# Refining an antibody against sporulation protein YabP

The antibody Fv studied here covers a surface of the Bacillota protein YabP built mainly from strands, with hydrophobic side chains set among polar and charged ones. All structures and binding outcomes described are computed, not measured.

Target sequence: MENKLKVEEHHRLVLVDREQMEVSGVQGVVNFDDQEIVVETNRGILKITGSDLHIKHLDLEAGKMEVEGLFAALEYSQSPGAKGKGLLGRLFR

Starting design: VH: EVQLVESGGNLVQPGGSLRLSCEVSGFTISDFTVSWVRQAPGQGLEWLSIIWRSGRIHYAESVKDRFTISRPDSKNTLYLQMNSLRAEDTGTYFCARSDFDRNNYGIVWGQGTTVTVSS VL: DIQMTQSPSSLSASVGDRVTITCQASQDIDNLLNWYQQKPGKAPKLLIYGASNLHTGVSSKFSGSGSGTHFTLTISSLQPEDIATYYCQQLSQNGYSFGGGTKVEIK

Predicted structure:
Amino acid sequence: MENKLKVEEHHRLVLVDREQMEVSGVQGVVNFDDQEIVVETNRGILKITGSDLHIKHLDLEAGKMEVEGLFAALEYSQSPGAKGKGLLGRLFR
Amino acid sequence: EVQLVESGGNLVQPGGSLRLSCEVSGFTISDFTVSWVRQAPGQGLEWLSIIWRSGRIHYAESVKDRFTISRPDSKNTLYLQMNSLRAEDTGTYFCARSDFDRNNYGIVWGQGTTVTVSS
Amino acid sequence: DIQMTQSPSSLSASVGDRVTITCQASQDIDNLLNWYQQKPGKAPKLLIYGASNLHTGVSSKFSGSGSGTHFTLTISSLQPEDIATYYCQQLSQNGYSFGGGTKVEIK
């Protein structure tokens, strides 16, 4: 039996000392490496930029992600409703 | 039905080049993260390269100056260009689709194509 | 890159035995670890994702535990169909790296 937790209705982001980040409302990972993490959230696509980034915790059933590193920038893209493979690639290239 | 089919494996001499293809069906390749993984005879799995859904690319240190991964927009195909081949590159090469969508990190594998680097 | 070390490299056990395989990461990967089963001549099959979550359609005889740098895969009652090589894979940083594998055989 698949037992889904109640999906977060809110997208929350908590950043501590520019070194630790907790994110809710996460629906999927678009990419990640030590300089850039891009995730789909219930409020749009979020791009996280920094150095020495790594994911400490990922629970897509609960929609939660924890990241460590040195964070430099956070950027939301425009509406995800205009999706196309070319559009997504252009927004984050 | 989701399928990944690798091709292009062959016998090549050290220092040679080879291009592998992975034709996919049942999905649009640019909507997913795709990777190349190899397995030497009788050995374990070794991750080689990845193209994320965004198009961002990373390589394992062992191949980063010799191998090039690509996913041309006009084709539903993943490629691996392998240059300066060494005996250590001998093995079965798998393409794999992974996603980080809600509720799974599913990986769908192809059946592999065999590369032999030998004098 | 994060290095993944599996132990043992091989094991032999009797039908019905409880089997435990371990995997260690060179740095903290929290729960970002998958376990795979690979039978000869076949592509790997996902068993456990996120360290402890059973993949759809996989027998509940398989279980995973651990976080941080130390992880285990347990087969509660080994059967002939479980003869395979098992791999861990980290998903925390810079793509996917695998452990060296554990070959499991029946005595």

Numbering is sequential along each chain. The heavy chain lies mostly over target Q27 to E40, and the light chain over target H54 to L58. Each variant is built on, and compared with, the best design so far, called the working design.

## Heavy-chain W52->N, R53->V, D101->R and R102->V

In CDR-H2, W52 rests on target V30, N31 and F32, while R53 bonds to the target backbone and pairs with E40. In CDR-H3, D101 makes only glancing contact and R102 holds target Q27.

The predicted effect on affinity is strongly beneficial, and this becomes the working design. Heavy-chain N52 hydrogen-bonds to target N31 and D33, and V53 packs on V30, N31 and L88. Heavy-chain R101 bonds to the target V29 backbone and reaches E40, while V102 only brushes L60. Polar pairing and arginine replacing aspartate near an acidic residue may both help.

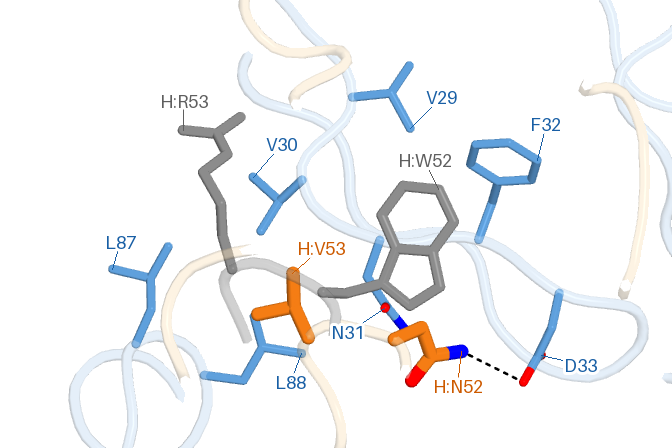
Heavy-chain R53->V and W52->N near target V29 to D33, with old side chains gray, new ones orange and target residues blue. In every panel, a dashed line is a polar contact in that particular model; the text follows the consensus of the predictions, so the two can differ.

## Light-chain I29->V and D30->G

In CDR-L1, I29 grazes target K56, and D30 packs on K56 and hydrogen-bonds to H57.

These changes seem to enhance predicted affinity and are carried forward. Both new residues make little contact, but neighboring light-chain N31 gains a backbone bond with target K56 and packs on H57. Glycine's flexibility may let the loop settle against the strand.

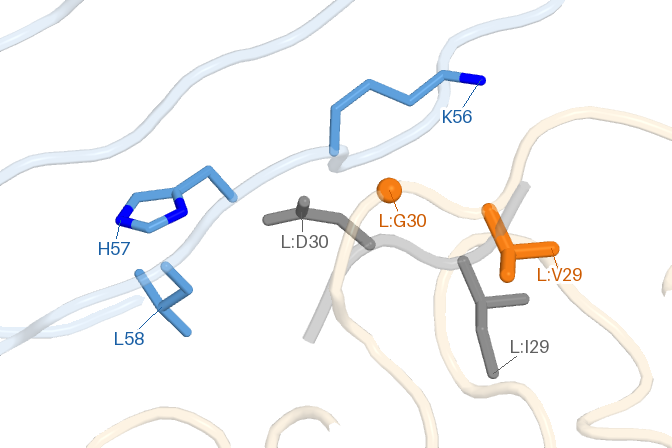
Light-chain D30->G and I29->V beside target K56, H57 and L58.

## Light-chain Q27->G and D28->W

Q27 has no stable contact, while D28 forms a salt bridge and a backbone hydrogen bond with target K56.

Introducing the pair keeps modelled affinity about level, so neither is retained. G27 stays out of contact and W28 simply packs on target K56, perhaps offsetting the lost bonds.

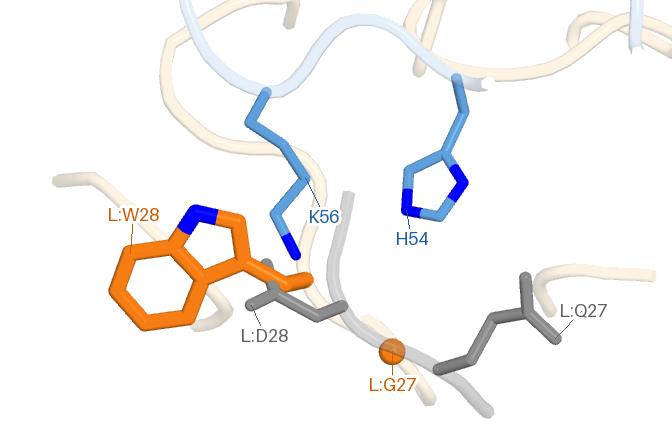
Light-chain D28->W and Q27->G with target H54 and K56.

## Heavy-chain V53->Y and F100->K

V53 contacts target N31 and L91. F100 pairs backbones with target V29 and packs on V29, F32 and L58.

What these changes produce is much weaker predicted binding, and they are dropped. The pose shifts, with Y53 on target V30 and N31 and K100 scarcely touching anything. A charged lysine is probably a poor substitute for a ring in this hydrophobic patch.

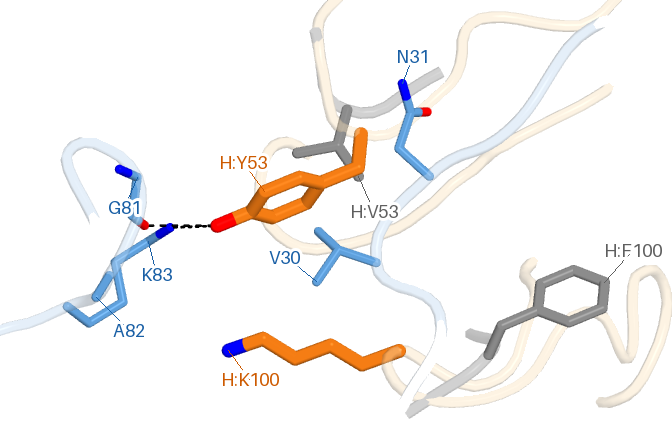
Heavy-chain F100->K and V53->Y near target V30 and N31, with the old binder overlaid on the new pose.

## Light-chain N31->V and L32->Y

N31 hydrogen-bonds to target H57 and the K56 backbone. L32 lies along target I55 to H57.

For this variant, the modelled interface binds far worse, so the working design stands. V31 loses contact, Y32 packs on target I55 and L58, and light-chain S92 loses its backbone pairing with I55. Fewer hydrogen bonds along this strand likely contribute.

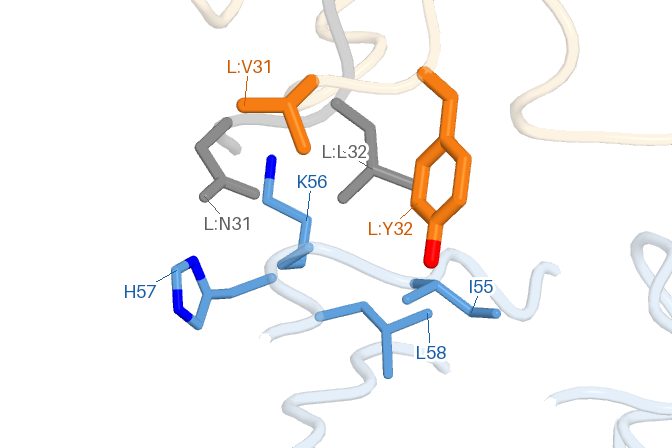
Light-chain L32->Y and N31->V beside target I55 to L58.

## Heavy-chain S54->F and R101->F, light-chain L32->H and L91->W

S54 hydrogen-bonds to target N31, R101 packs on V30, L32 covers I55 to H57, and L91 skims F32.

The computed call is strongly unfavorable, and the set is discarded. No reliable pose emerges, so contacts cannot explain the result, though so many new rings may crowd the interface.

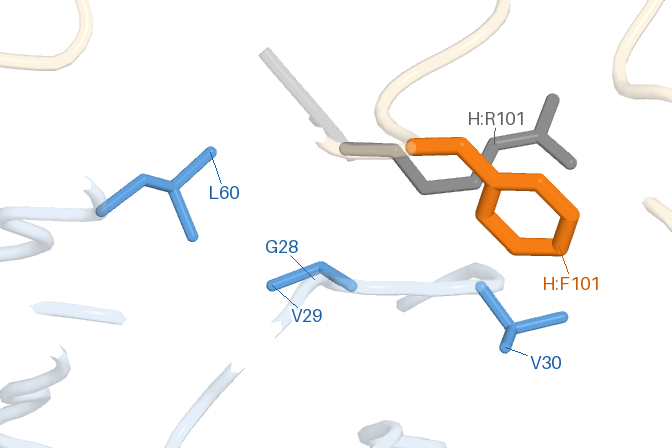
Heavy-chain R101->F with target G28, V29, V30 and L60.

## Heavy-chain N52->W, V53->R and N103->G, light-chain G30->S

N52 and V53, here reverted, both engage target N31, and N52 also bonds to D33. N103 grazes target L60 and E61, and G30 grazes K56.

The predicted effect is detrimental, and nothing is kept. In a shifted pose, W52 packs on target F32, R53 on V30 and S30 on K56, while G103 makes no contact. Hydrogen bonds lost by both chains probably outweigh this packing.

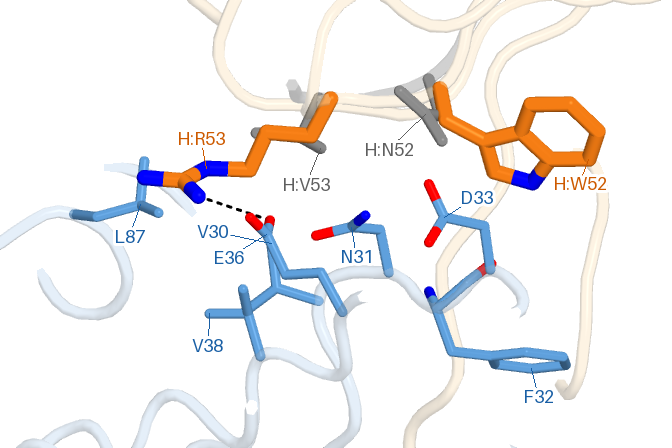
Heavy-chain V53->R and N52->W near target V30 to D33, with the old binder overlaid on the new pose.

## Heavy-chain S54->Y, H58->R and N103->Y, light-chain Q93->S

S54 bonds to target N31, while H58 lightly touches D33 and D34, and N103 skims L60 and E61. Q93 bonds to target D52 and packs on H54.

The set seems to diminish predicted affinity sharply and is rejected. Y54 packs on target E36, V38 and L88, R58 forms a salt bridge with D34, Y103 brushes L60, and S93 keeps only H54. Despite the new contacts, tyrosine may be too bulky at heavy-chain 54.

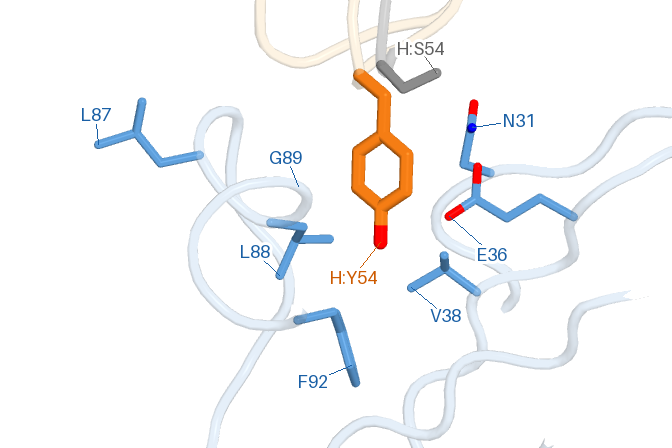
Heavy-chain S54->Y among target N31, E36, V38 and L88.

## Heavy-chain N52->D and R101->F

N52 hydrogen-bonds to target N31 and D33, and R101 packs on V30.

Introducing these changes greatly lowers modelled affinity, so both are dropped. D52 loses those bonds and puts a negative charge beside target D33, a likely source of repulsion. F101 leaves target V30 and barely reaches L60.

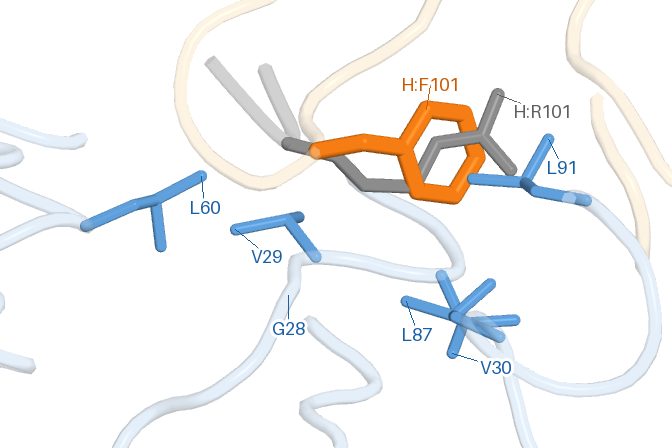
Heavy-chain R101->F near target V30, L60, L87 and L91.

## Heavy-chain S54->N, light-chain V29->R, L32->V and L91->I

S54 bonds to target N31, and L32 packs along I55 to H57. V29 grazes target I55 and K56, and L91 grazes F32.

The result is much weaker predicted binding, and the variant is set aside. R29 stays peripheral, V32 loses target H57, and I91 packs on F32. N54 engages target N31 and D33 while heavy-chain N52 loses both, suggesting that the asparagines compete.

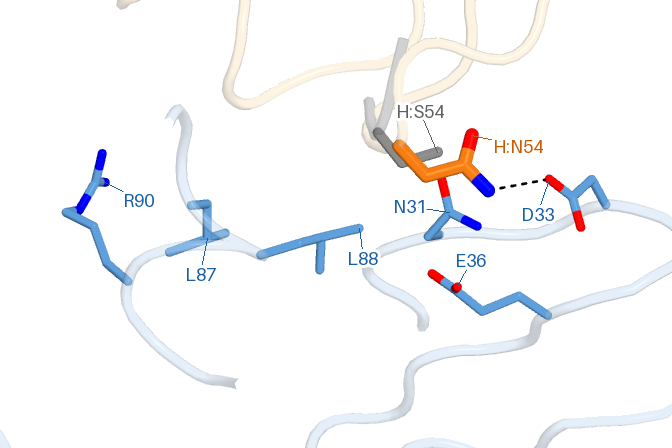
Heavy-chain S54->N with target N31, D33 and E36.

## Light-chain S92->I and Y96->W

In CDR-L3, S92 hydrogen-bonds to the target I55 backbone, and Y96 packs on F32.

This interface is predicted to bind better, making it the working design. I92 keeps the backbone pairing and adds packing on target H54, while light-chain Q93 gains a bond to the L53 backbone. W96 has no stable contact, so isoleucine, a strand-favoring residue, is the likelier contributor, though it is not tested alone.

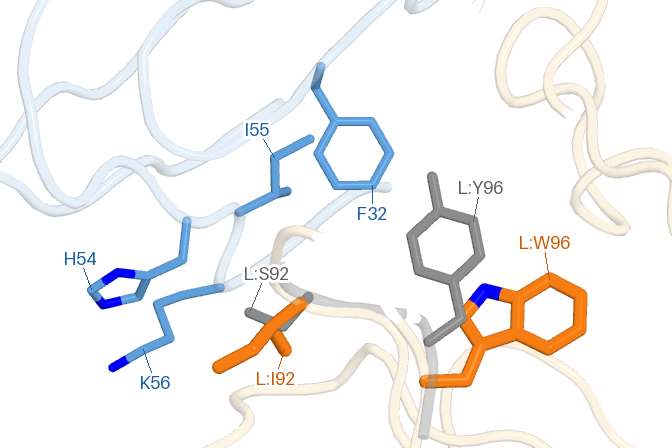
Light-chain S92->I and Y96->W near target F32 and H54 to K56.

## Light-chain L91->I and G95->P

L91 only skims target F32, and G95 has no steady contact.

The computed call is neutral, and the working design stays. I91 and P95 remain just as peripheral, and gains and losses elsewhere appear to cancel.

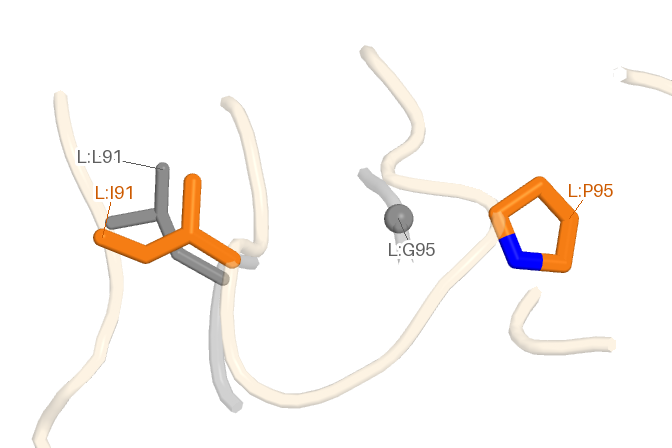
Light-chain L91->I and G95->P, with no target residue near enough to draw.

## Heavy-chain H58->A and N103->V, light-chain L32->W and N94->K

H58 skims target D33 and D34, and N103 skims L60 and E61. L32 packs on target I55 and H57, and N94 bonds to the D34 backbone.

The predicted effect is detrimental, so the set is dropped. A58 and K94 lack contacts, V103 packs on target L60 and E61, and W32 spreads over F32, I55, K56 and L58. Its bulk may displace neighbors, since heavy-chain F100 loses target L58 and light-chain N31 loses its H57 bond.

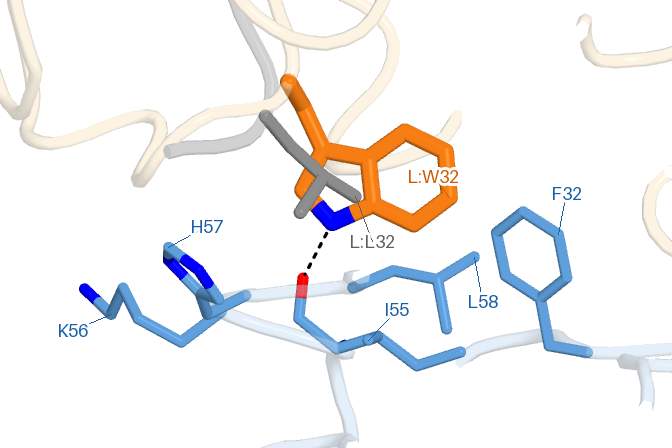
Light-chain L32->W against target F32 and I55 to L58.

## Heavy-chain F100->Y, light-chain G30->P, L32->F and I92->L

F100 covers target V29, F32 and L58, and G30 grazes K56. L32 packs on target I55 and H57, while I92 holds H54 and the I55 backbone.

These changes seem to diminish predicted affinity greatly and are discarded. Y100 loses target L58, F32 of the light chain takes it up, L92 turns to target F32, and P30 makes only glancing contacts. Backbone pairing with target V29, I55 and K56 disappears, perhaps through crowding and a stiffer loop.

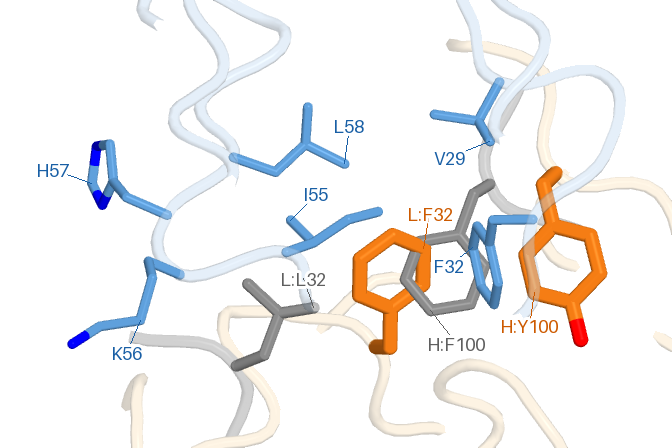
Heavy-chain F100->Y and light-chain L32->F near target V29, F32 and L58.

## Heavy-chain S54->G, light-chain Q93->G

S54 bonds to target N31. Q93 bonds to target D52 and L53 and packs on D34 and H54.

Introducing both glycines roughly preserves modelled affinity, and they are not adopted. Each barely meets the target, suggesting that the lost side-chain bonds are dispensable.

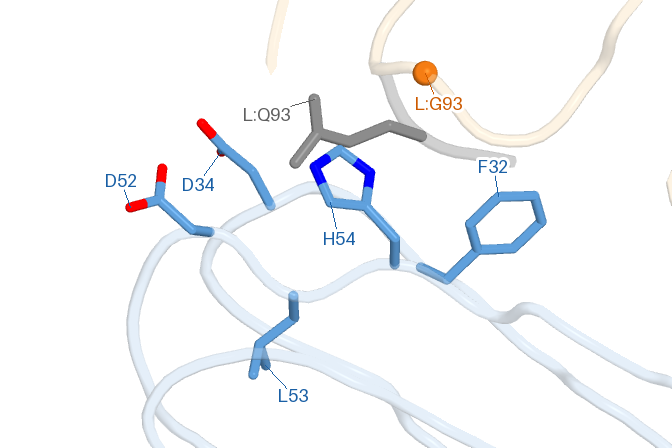
Light-chain Q93->G near target D34 and D52 to H54.

## Heavy-chain S30->A, light-chain Q93->R

S30 lightly touches target L87 and R90, while Q93 contacts D34 and D52 to H54.

The pair leaves predicted binding essentially unaltered and is not kept. A30 makes a backbone bond to target R90, and R93 forms a salt bridge with D52, apparently an even trade for glutamine's contacts.

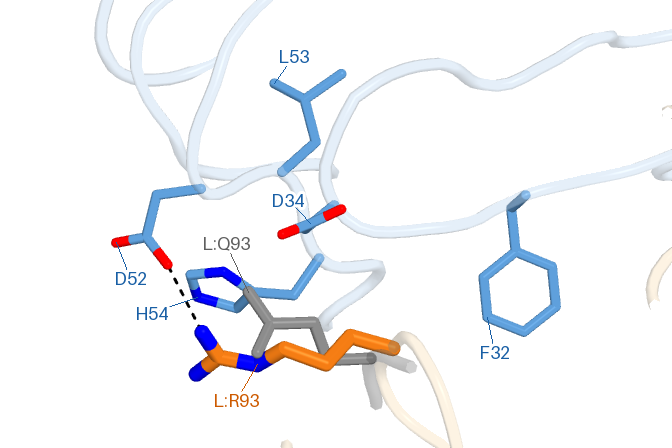
Light-chain Q93->R with target D34, D52 and H54.

## Light-chain L32->G and I92->L

L32 packs on target I55 and H57, and I92 holds H54 and the I55 backbone.

The modelled interface binds about the same, so the working design stands. G32 loses contact, but L92 now packs on target F32, I55 and L58, plausibly filling the vacated space.

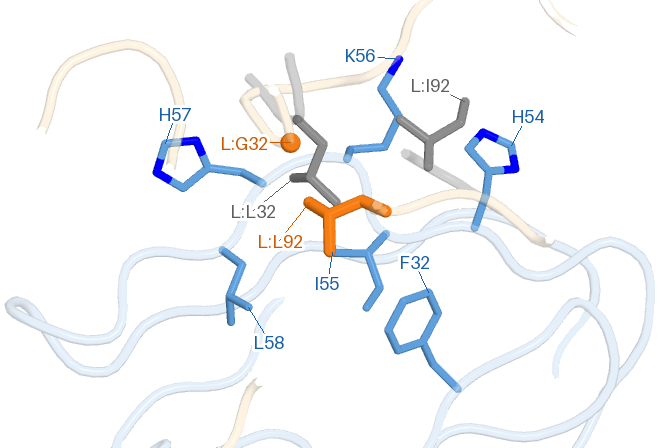
Light-chain I92->L and L32->G beside target F32 and H54 to L58.

## Heavy-chain N52->W and S54->L

Both original residues hydrogen-bond to target N31, and N52 also bonds to D33.

The computed call is unfavorable, and the pair is rejected. W52 packs on target N31 and F32 and L54 on V30 and V38, while heavy-chain V53 loses target N31. Hydrophobic bulk again seems a poor replacement for this polar network.

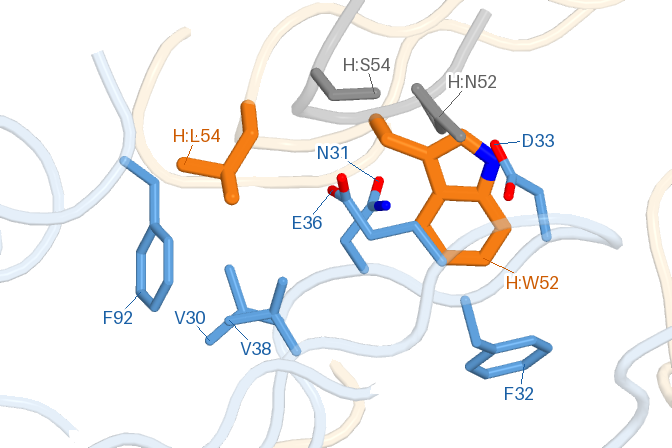
Heavy-chain S54->L and N52->W near target V30 to D33 and V38.

## The final design

The best design combines heavy-chain W52->N, R53->V, D101->R and R102->V with light-chain I29->V, D30->G, S92->I and Y96->W. It is predicted to bind far better than the start, with a confidently modelled interface.

Final sequence: VH: EVQLVESGGNLVQPGGSLRLSCEVSGFTISDFTVSWVRQAPGQGLEWLSIINVSGRIHYAESVKDRFTISRPDSKNTLYLQMNSLRAEDTGTYFCARSDFRVNNYGIVWGQGTTVTVSS VL: DIQMTQSPSSLSASVGDRVTITCQASQDVGNLLNWYQQKPGKAPKLLIYGASNLHTGVSSKFSGSGSGTHFTLTISSLQPEDIATYYCQQLIQNGWSFGGGTKVEIK

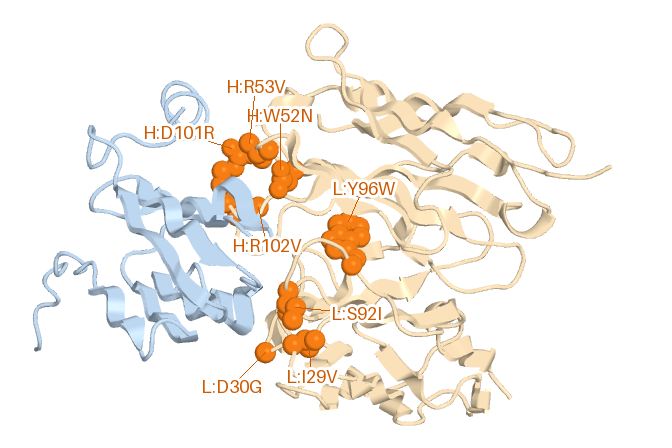
The final complex, with the target pale blue, the binder pale orange and side chains that differ from the start as orange spheres.

## What this target wants

Because changes came in groups, individual preferences are inferences. At target N31 and D33, the predictions favor a neutral hydrogen-bonding asparagine at heavy-chain 52, a compact valine at 53 and serine or glycine at 54. The hydrophobic patch of target V29, F32 and L58 suits phenylalanine at heavy-chain 100, with arginine at 101 reaching toward V30 and E40.

Along target H54 to L58, they favor backbone pairing, supported by light-chain glycine at 30, asparagine at 31 and aliphatic side chains at 32 and 92. Light-chain 28 and 93 appear more tolerant.

The predictions argue against a negative charge beside target D33, lysine at heavy-chain 100, and rings at heavy-chain 52, 54 and 101 or light-chain 32. Extra contacts tend not to help when they displace the ones that align the loops with the target's strands.